# A minibinder for a Bacillota HAD hydrolase

The target was a HAD hydrolase, family IA, variant 3, from Bacillota.

Target sequence: MLELVVFDVDGLMLDTESVWKKAFDKAGDKYGIQNMGSTLFPKLIGKSGRDEKEVLDRYLSSDIQELVIQEWERIGYGMLEKEVPVKPGLIEILDFLDAHHIKKAVATTTRRELTEDRLKRVGVYDRFDYVLCGDEVINRKPDPEIYLSVLKKMNTDARNALVLEDSVVGVEAAYRAGIDCIQVPDIIAPTDVQKKQTVYTAKDLMEARDYIKENRV

Starting binder: EELIDVSPELEELGRARRAQLKKRVEEKGREFRKKYADEGGSLREYLQKVAAVMNPSELRLFRLYLYARYENMKSPEERASRFALADRVLDRR

Folding the sequences together gives this model.
Amino acid sequence: MLELVVFDVDGLMLDTESVWKKAFDKAGDKYGIQNMGSTLFPKLIGKSGRDEKEVLDRYLSSDIQELVIQEWERIGYGMLEKEVPVKPGLIEILDFLDAHHIKKAVATTTRRELTEDRLKRVGVYDRFDYVLCGDEVINRKPDPEIYLSVLKKMNTDARNALVLEDSVVGVEAAYRAGIDCIQVPDIIAPTDVQKKQTVYTAKDLMEARDYIKENRV
Amino acid sequence: EELIDVSPELEELGRARRAQLKKRVEEKGREFRKKYADEGGSLREYLQKVAAVMNPSELRLFRLYLYARYENMKSPEERASRFALADRVLDRR
Repeated sequence: MLELVVFDVDGLMLDTESVWKKAFDKAGDKYGIQNMGSTLFPKLIGKSGRDEKEVLDRYLSSDIQELVIQEWERIGYGMLEKEVPVKPGLIEILDFLDAHHIKKAVATTTRRELTEDRLKRVGVYDRFDYVLCGDEVINRKPDPEIYLSVLKKMNTDARNALVLEDSVVGVEAAYRAGIDCIQVPDIIAPTDVQKKQTVYTAKDLMEARDYIKENRV
Repeated sequence: EELIDVSPELEELGRARRAQLKKRVEEKGREFRKKYADEGGSLREYLQKVAAVMNPSELRLFRLYLYARYENMKSPEERASRFALADRVLDRR
């Protein structure tokens, strides 16, 4: 019996990747570098630190990276302070899970300060029984730690849980944790690998809800 | 790999801006390391204090410096532990 649904945040509940994509275009435009949001940004999704640097090094010198990334972060953070956009179907799936007495948790790579602020501003923070953030785990996705930690905290067997994820690394983390996963793709289309690592690919959270209603309730 | 062509003027601007950023990050890191060298505090506590005085651009560069330093460590276990610590404490996005 399904007892717990674990939500990623960025690209799943919140349309934050679209903000960062737009901010990347604006940062590039400032310096005469066109189409960064459509060409380079998709290659950066799910990457940070060393992996992000490796991708950037293929296309931009380190000196240009500093100009663009500084402006990208200034614009993106500024946009998110003004408005945090929500993915369609979020309220509907949360209401559905409440009606069926299924617990809800968050597992995000974003640090707690930002996660709490953004989820509170969109009015859903208190809908979750547990929230686990990137600065509270040792290993990042695709390591399964964050999902295993949620299962432990919620005292829930993996077979009674379901992960909702948009990203390649998030799907792999759920797979390695042994938890069924529905992928709801954001910007990056799933490959055959993700299709083998998930039980379903939903176009949005409404379709994910419909799957749960038909198959897990 | 295809580097995007940019003007020499933009490259020079980027170099100057990156040099200023490097200077700020290196100074802040050096100052805090000196300050806490004899206090016996943990590396985690040190990194938290340094991170508290850095803006996002500075944190990104500081984290990259730590990765480069830790990559040269010979113990794979110590390397992994240090990468994870840097990620946990310093990753603001």

Every structure here was predicted, and every binding outcome was computed from those structures rather than measured.

## The target's R50 and the binder's two ends

In step 1, grafting E71N and D87F onto the starting binder greatly loosened its predicted grip. Binder E71 had formed a salt bridge with target R50, which neutral asparagine cannot do, while binder D87 had only grazed target R140. The variant could not be placed reliably, so the lost charge pairing was only a suspect.

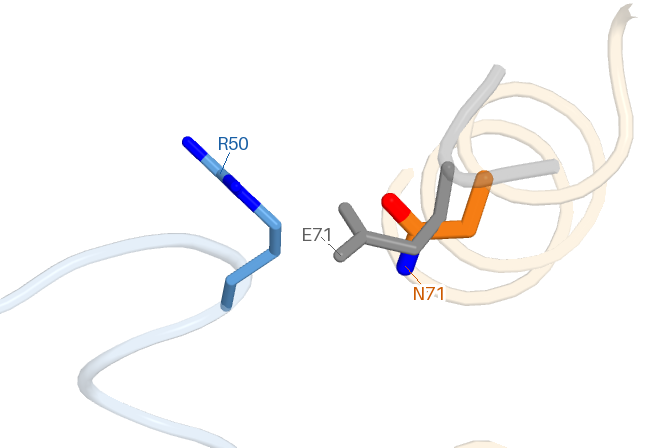
E71N beside target R50, laid onto the earlier pose, with the old side chain gray, the new one orange and target residues blue. The close-ups each come from a single predicted structure, whose polar contacts are dashed; the text goes by what most predictions agree on, which may be fewer bonds.

Step 2, L3W, E11N and R93W, yielded a far looser binder in the prediction. Binder L3 had rested on target Y59 and L60, binder E11 had hydrogen-bonded to target S61, and binder R93 had brushed target W20 and Y77. Two bulky tryptophans may have been hard to accommodate, but no dependable pose emerged to show it.

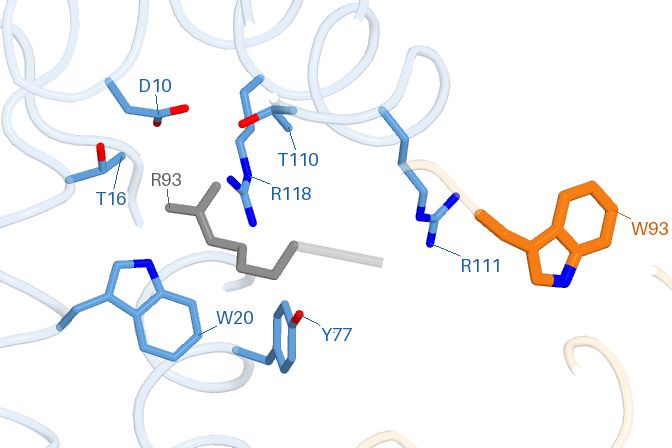
R93W laid onto the earlier pose, near target W20, Y77, T110 and R111.

The binder bearing V6I and R92L, step 3, was predicted to stick worse than the starting design. Binder I6 kept valine's contacts with target I33 and I64. Binder L92 still touched target R111, now without two positive charges side by side. That should have been welcome, so the contacts did not explain the decline.

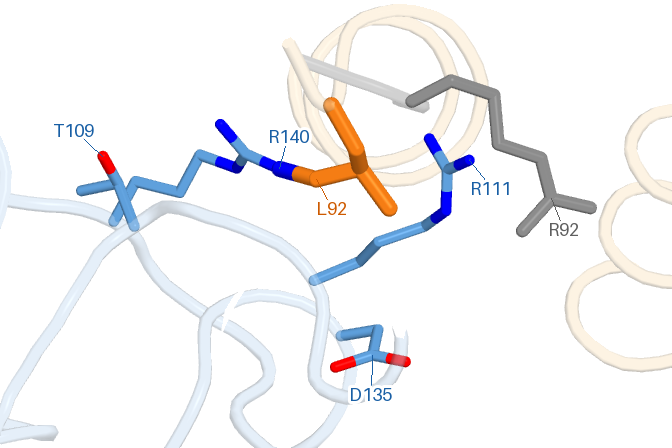
R92L with target T109, R111, D135 and R140.

Versus the starting design, step 4's E2I, L10G and Y67W bound far worse in the model, with no settled pose. Binder E2 had been peripheral, but binder L10 had nestled among target Y31, I64 and L67, and binder Y67 had lain against target G49 and R50. Glycine removes a hydrophobic side chain and destabilizes helices, making L10G a plausible, though unisolated, cause.

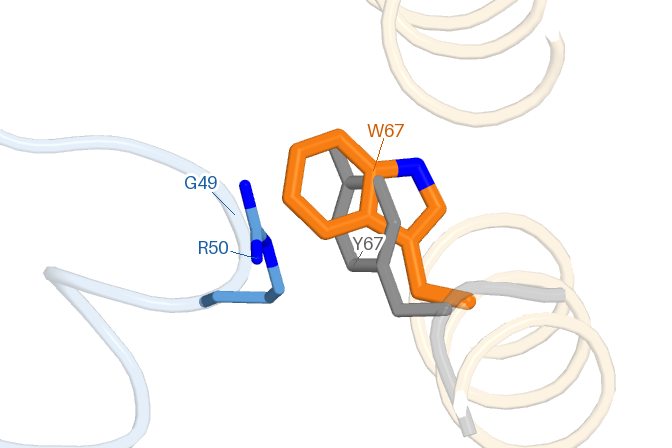
Y67W laid onto the earlier pose, beside target G49 and R50.

## The target's I138 loop and the charged contacts

In step 5, adding L21V, R63M and A84S sharply weakened the predicted grip. Binder V21 leaned on target E66, while binder M63 gave up arginine's faint contact with target G49. Binder S84 exchanged alanine's packing against target I138 for a hydrogen bond to its backbone. Elsewhere, binder V6 lost target I33. These modest shifts hardly accounted for so large a drop.

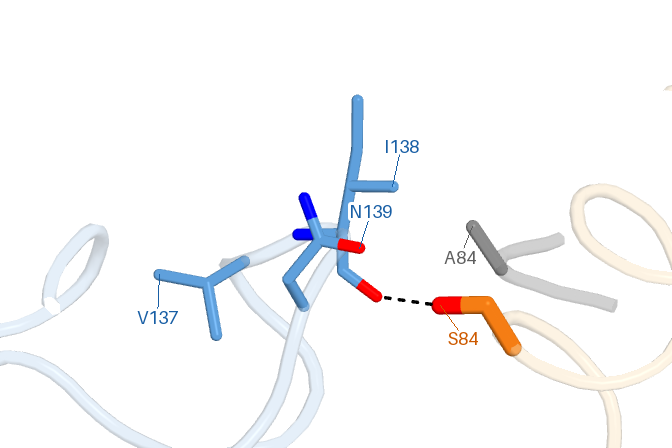
A84S with target V137, I138 and N139.

Step 6, A84L with R88Y, gave a looser predicted binder. Both new side chains kept their predecessors' partners, target I138 and D135 respectively. However, binder D91 lost its salt bridge with target R140, perhaps because the added bulk shifted the neighboring tail.

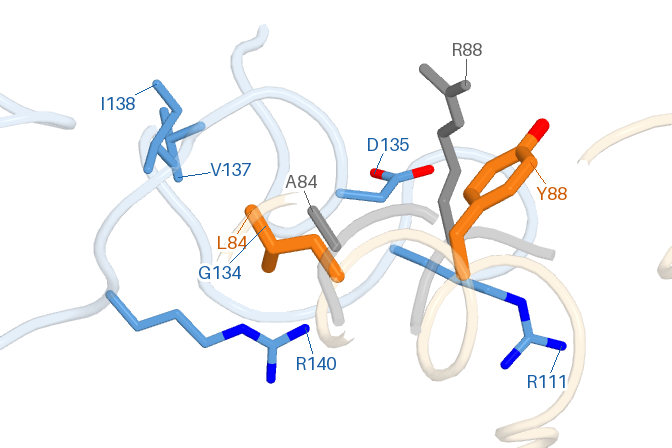
R88Y and A84L near target D135, I138 and R140, with the old binder laid onto the new pose.

With R60E, R63S, R92M and R93M, step 7's binder was expected to stick far worse. Binder R60 had paired with target E66 and lain against target I69, so a glutamate there would face a like charge. Repulsion was a reasonable guess, but four arginines went at once and the variant found no convincing pose.

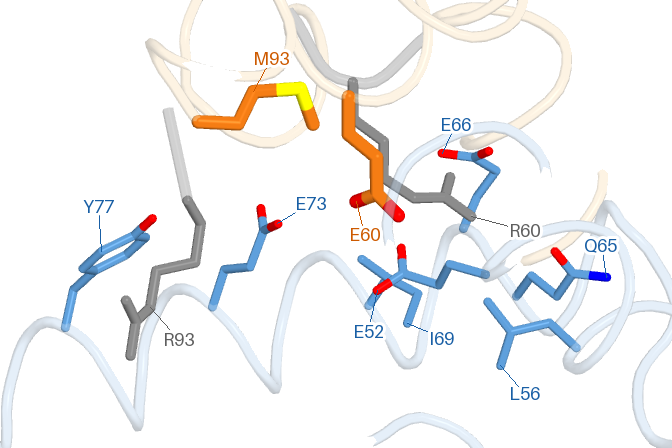
R60E and R93M laid onto the earlier pose, near target E52, E66, I69, E73 and Y77.

Compared with the starting design, still the best so far, step 8's L3G, E11L, R15M and D91Q bound worse in the prediction. Binder G3 traded packing on target Y59 and L60 for a backbone hydrogen bond with target R58. Binder L11 lost the bond to target S61, while binder M15 stayed against target D63. Binder Q91 hydrogen-bonded to target T109 and R111 but lost the R140 salt bridge. The new bonds apparently did not repay the losses.

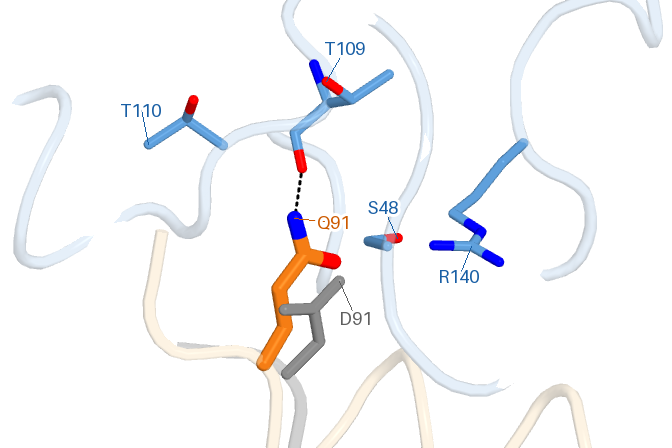
D91Q with target S48, T109, T110 and R140.

## Helix 1 and the target's D63 helix

In step 9, grafting G14A and V50I onto the starting binder improved its predicted grip. Binder G14 had hardly reached the target, whereas alanine's methyl group fitted against target D63, I64 and L67. Alanine also favors a helix more than glycine does. Binder position 50 made no lasting target contact either way, so position 14 offered the likelier explanation. Both mutations were carried forward.

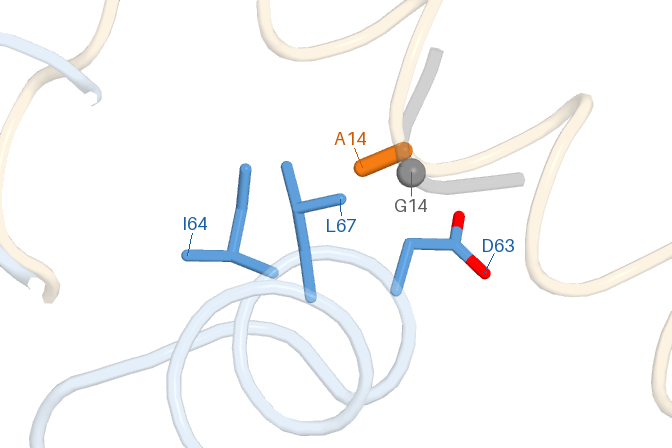
G14A with target D63, I64 and L67.

Step 10 applied E2L, R18Y and R92Q to that design and yielded a tighter predicted binder. Binder L2 settled against target Y59, L60 and S61, where glutamate had scarcely engaged. Binder Y18 still covered target S62, D63 and E66, though without arginine's salt bridge to D63. Binder Q92 also surrendered a salt bridge, which R92 had made with target E73 in the step 9 design. Nonpolar packing may have outweighed those charge pairs, and all three mutations stayed.

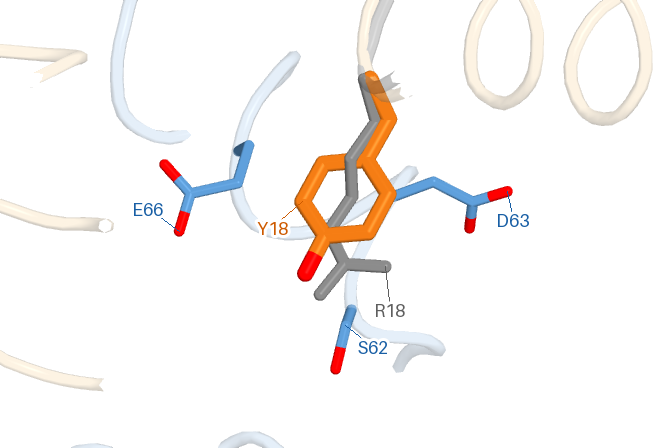
R18Y with target S62, D63 and E66.

## Helix 3 and the terminal loops

The binder bearing R63Q, L64W, R88Q and R93W, step 11, stuck worse in the model than the best design so far. Binder R93 had by now formed salt bridges with target E52 and E73, and tryptophan lost both, a likely cost. Binder W64 remained against target K53, but binder Q63 made no stable contact and binder Q88 only skimmed target I138.

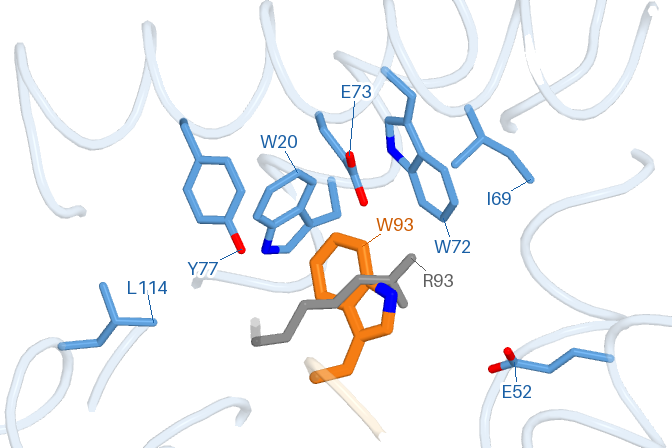
R93W with target W20, E52, W72, E73 and Y77.

Versus the best design so far, step 12's R60Y and R88D were predicted to bind worse. Binder Y60 touched target E66 and I69 and hydrogen-bonded to target Q65, but could not replace the salt bridge with E66. Binder D88 let go of target I138. Together with step 7, this suggested that position 60 needed its positive charge.

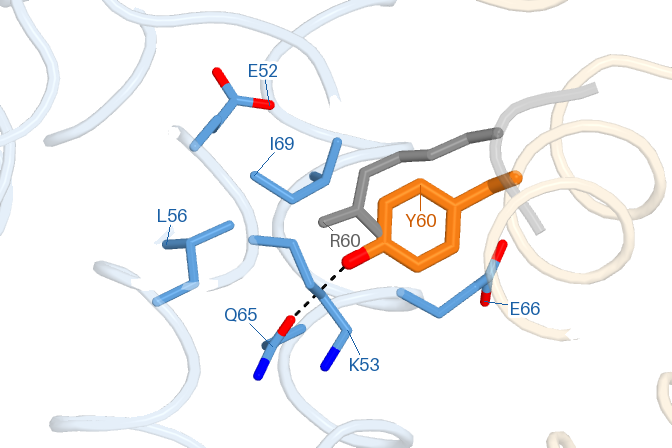
R60Y with target K53, Q65, E66 and I69.

In step 13, introducing I4Y and S57Y greatly loosened the computed grip. Binder Y4 added target I33, M36, T39 and L40 to its partners, and binder Y57 hydrogen-bonded to the backbone of target Q70. Yet the binder's backbone bonds to target R58 and Y59 disappeared, and binder L2 left target L60 and S61. The rings may have displaced the N-terminus, although the contacts did not explain the size of the loss.

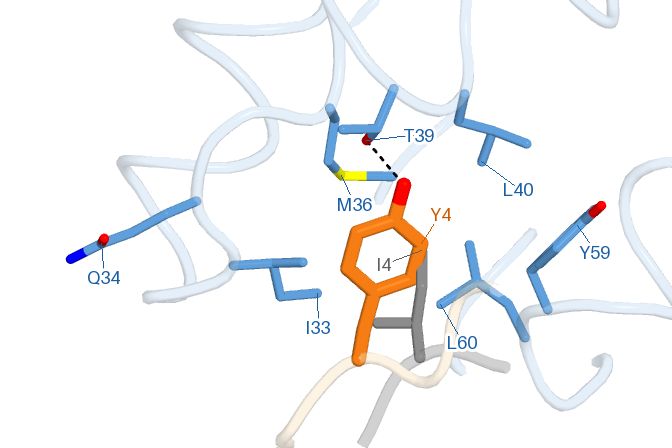
I4Y with target I33, M36, T39, L40, Y59 and L60.

Step 14, L3W, L21K, R63Y and L64R, produced a far looser predicted binder. Binder W3 spread across target R58 through S61, losing its backbone bond, while binder L2 again left L60 and S61. Binder K21 hydrogen-bonded to target Q70, binder Y63 met target G49, and binder R64 paired with target E66 while lying against positively charged K53. These contacts offered no clear cause, but extra touching evidently did not ensure a better prediction.

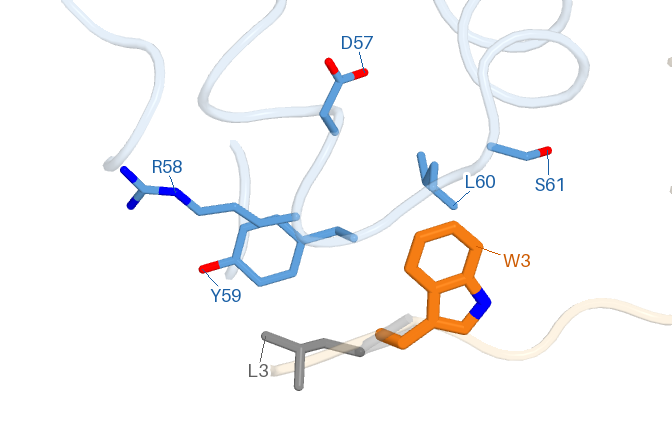
L3W with target R58, Y59, L60 and S61.

The binder bearing L3D, D5N, L64T and R88S, step 15, was predicted to stick better than the best design so far. None of the new side chains engaged much: binder D3 and N5 had no persistent partner, and binder T64 and S88 merely grazed target K53 and R140. Instead, binder L2 moved from target L60 and S61 onto T39, L40 and K43. Smaller side chains may have let the binder reseat itself, and all four mutations were kept.

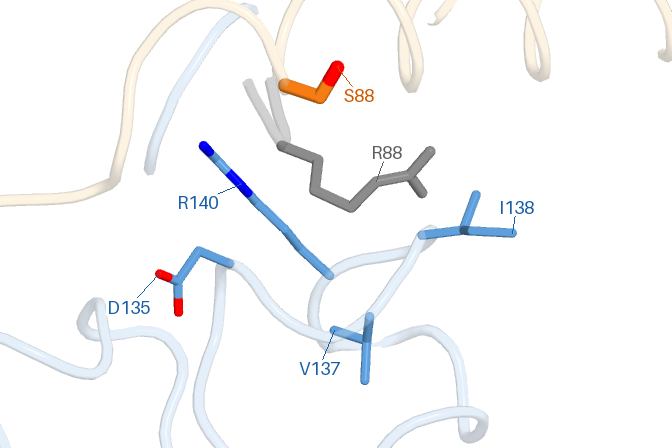
R88S with target D135, V137, I138 and R140.

Against that design, step 16's Y67R, D87K, Q92D and R93F bound far worse in the model. Binder R67 retained only target R50, a like charge, losing tyrosine's backbone bond to it and its packing on target G49 and K53. Binder D87 had hydrogen-bonded to target R50 and R140, and binder Q92 to target T109. Binder R93 had lain among target W20, W72 and Y77, pairing with E52 and E73. All three replacements lost steady contact, suggesting that the tail had come away.

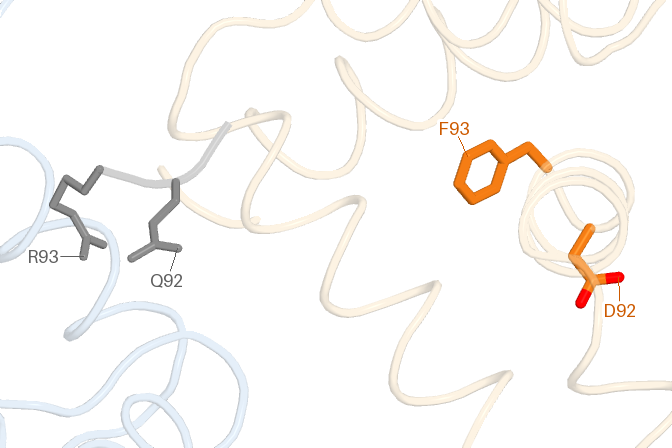
R93F and Q92D, with the old binder laid onto the new pose and no target residue close enough to draw.

## The whole interface

The best design overall came from step 15. It combined the mutations of steps 9, 10 and 15, and was predicted to bind far better than the start, with a confidently modelled interface.

Final binder: ELDINVSPELEELARARYAQLKKRVEEKGREFRKKYADEGGSLREYLQKIAAVMNPSELRLFRTYLYARYENMKSPEERASRFALADSVLDQR

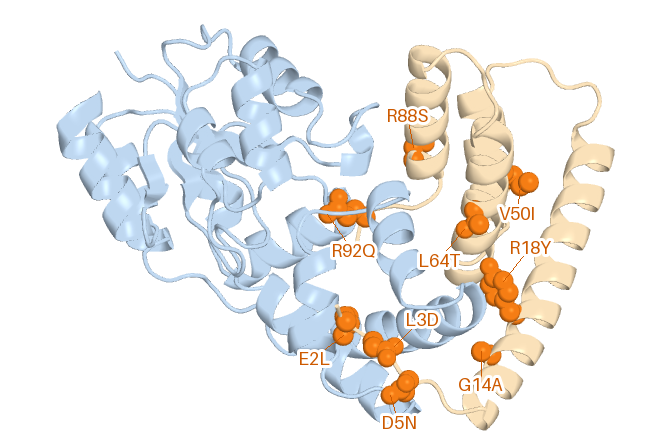
The final complex, with the target pale blue, the binder pale orange and side chains that differ from the start as orange spheres.

So what did this target want? Mutations always came in groups, so these preferences remain inferences. The predictions favored leucine at binder position 2, against target T39, L40, K43 and Y59, and aliphatic residues at binder 4, 6 and 10, over target Y31, I33, L60 and I64. They favored alanine at binder 14 and tyrosine at 18, along the target's D63 helix.

Further along, they favored arginine at binder 60, for target E66 and E73, and at 93, for target E52, E73 and the nearby aromatic rings. Tyrosine at binder 67 and aspartate at 87 suited target G49 and R50, and glutamine at 92 suited target T109. Small polar residues were accommodated at binder 3, 64 and 88.

The predictions argued against large aromatics at binder 3 and 4, glycine at 10, positive charges at 67 and 87, and giving up the arginine at 60 or 93.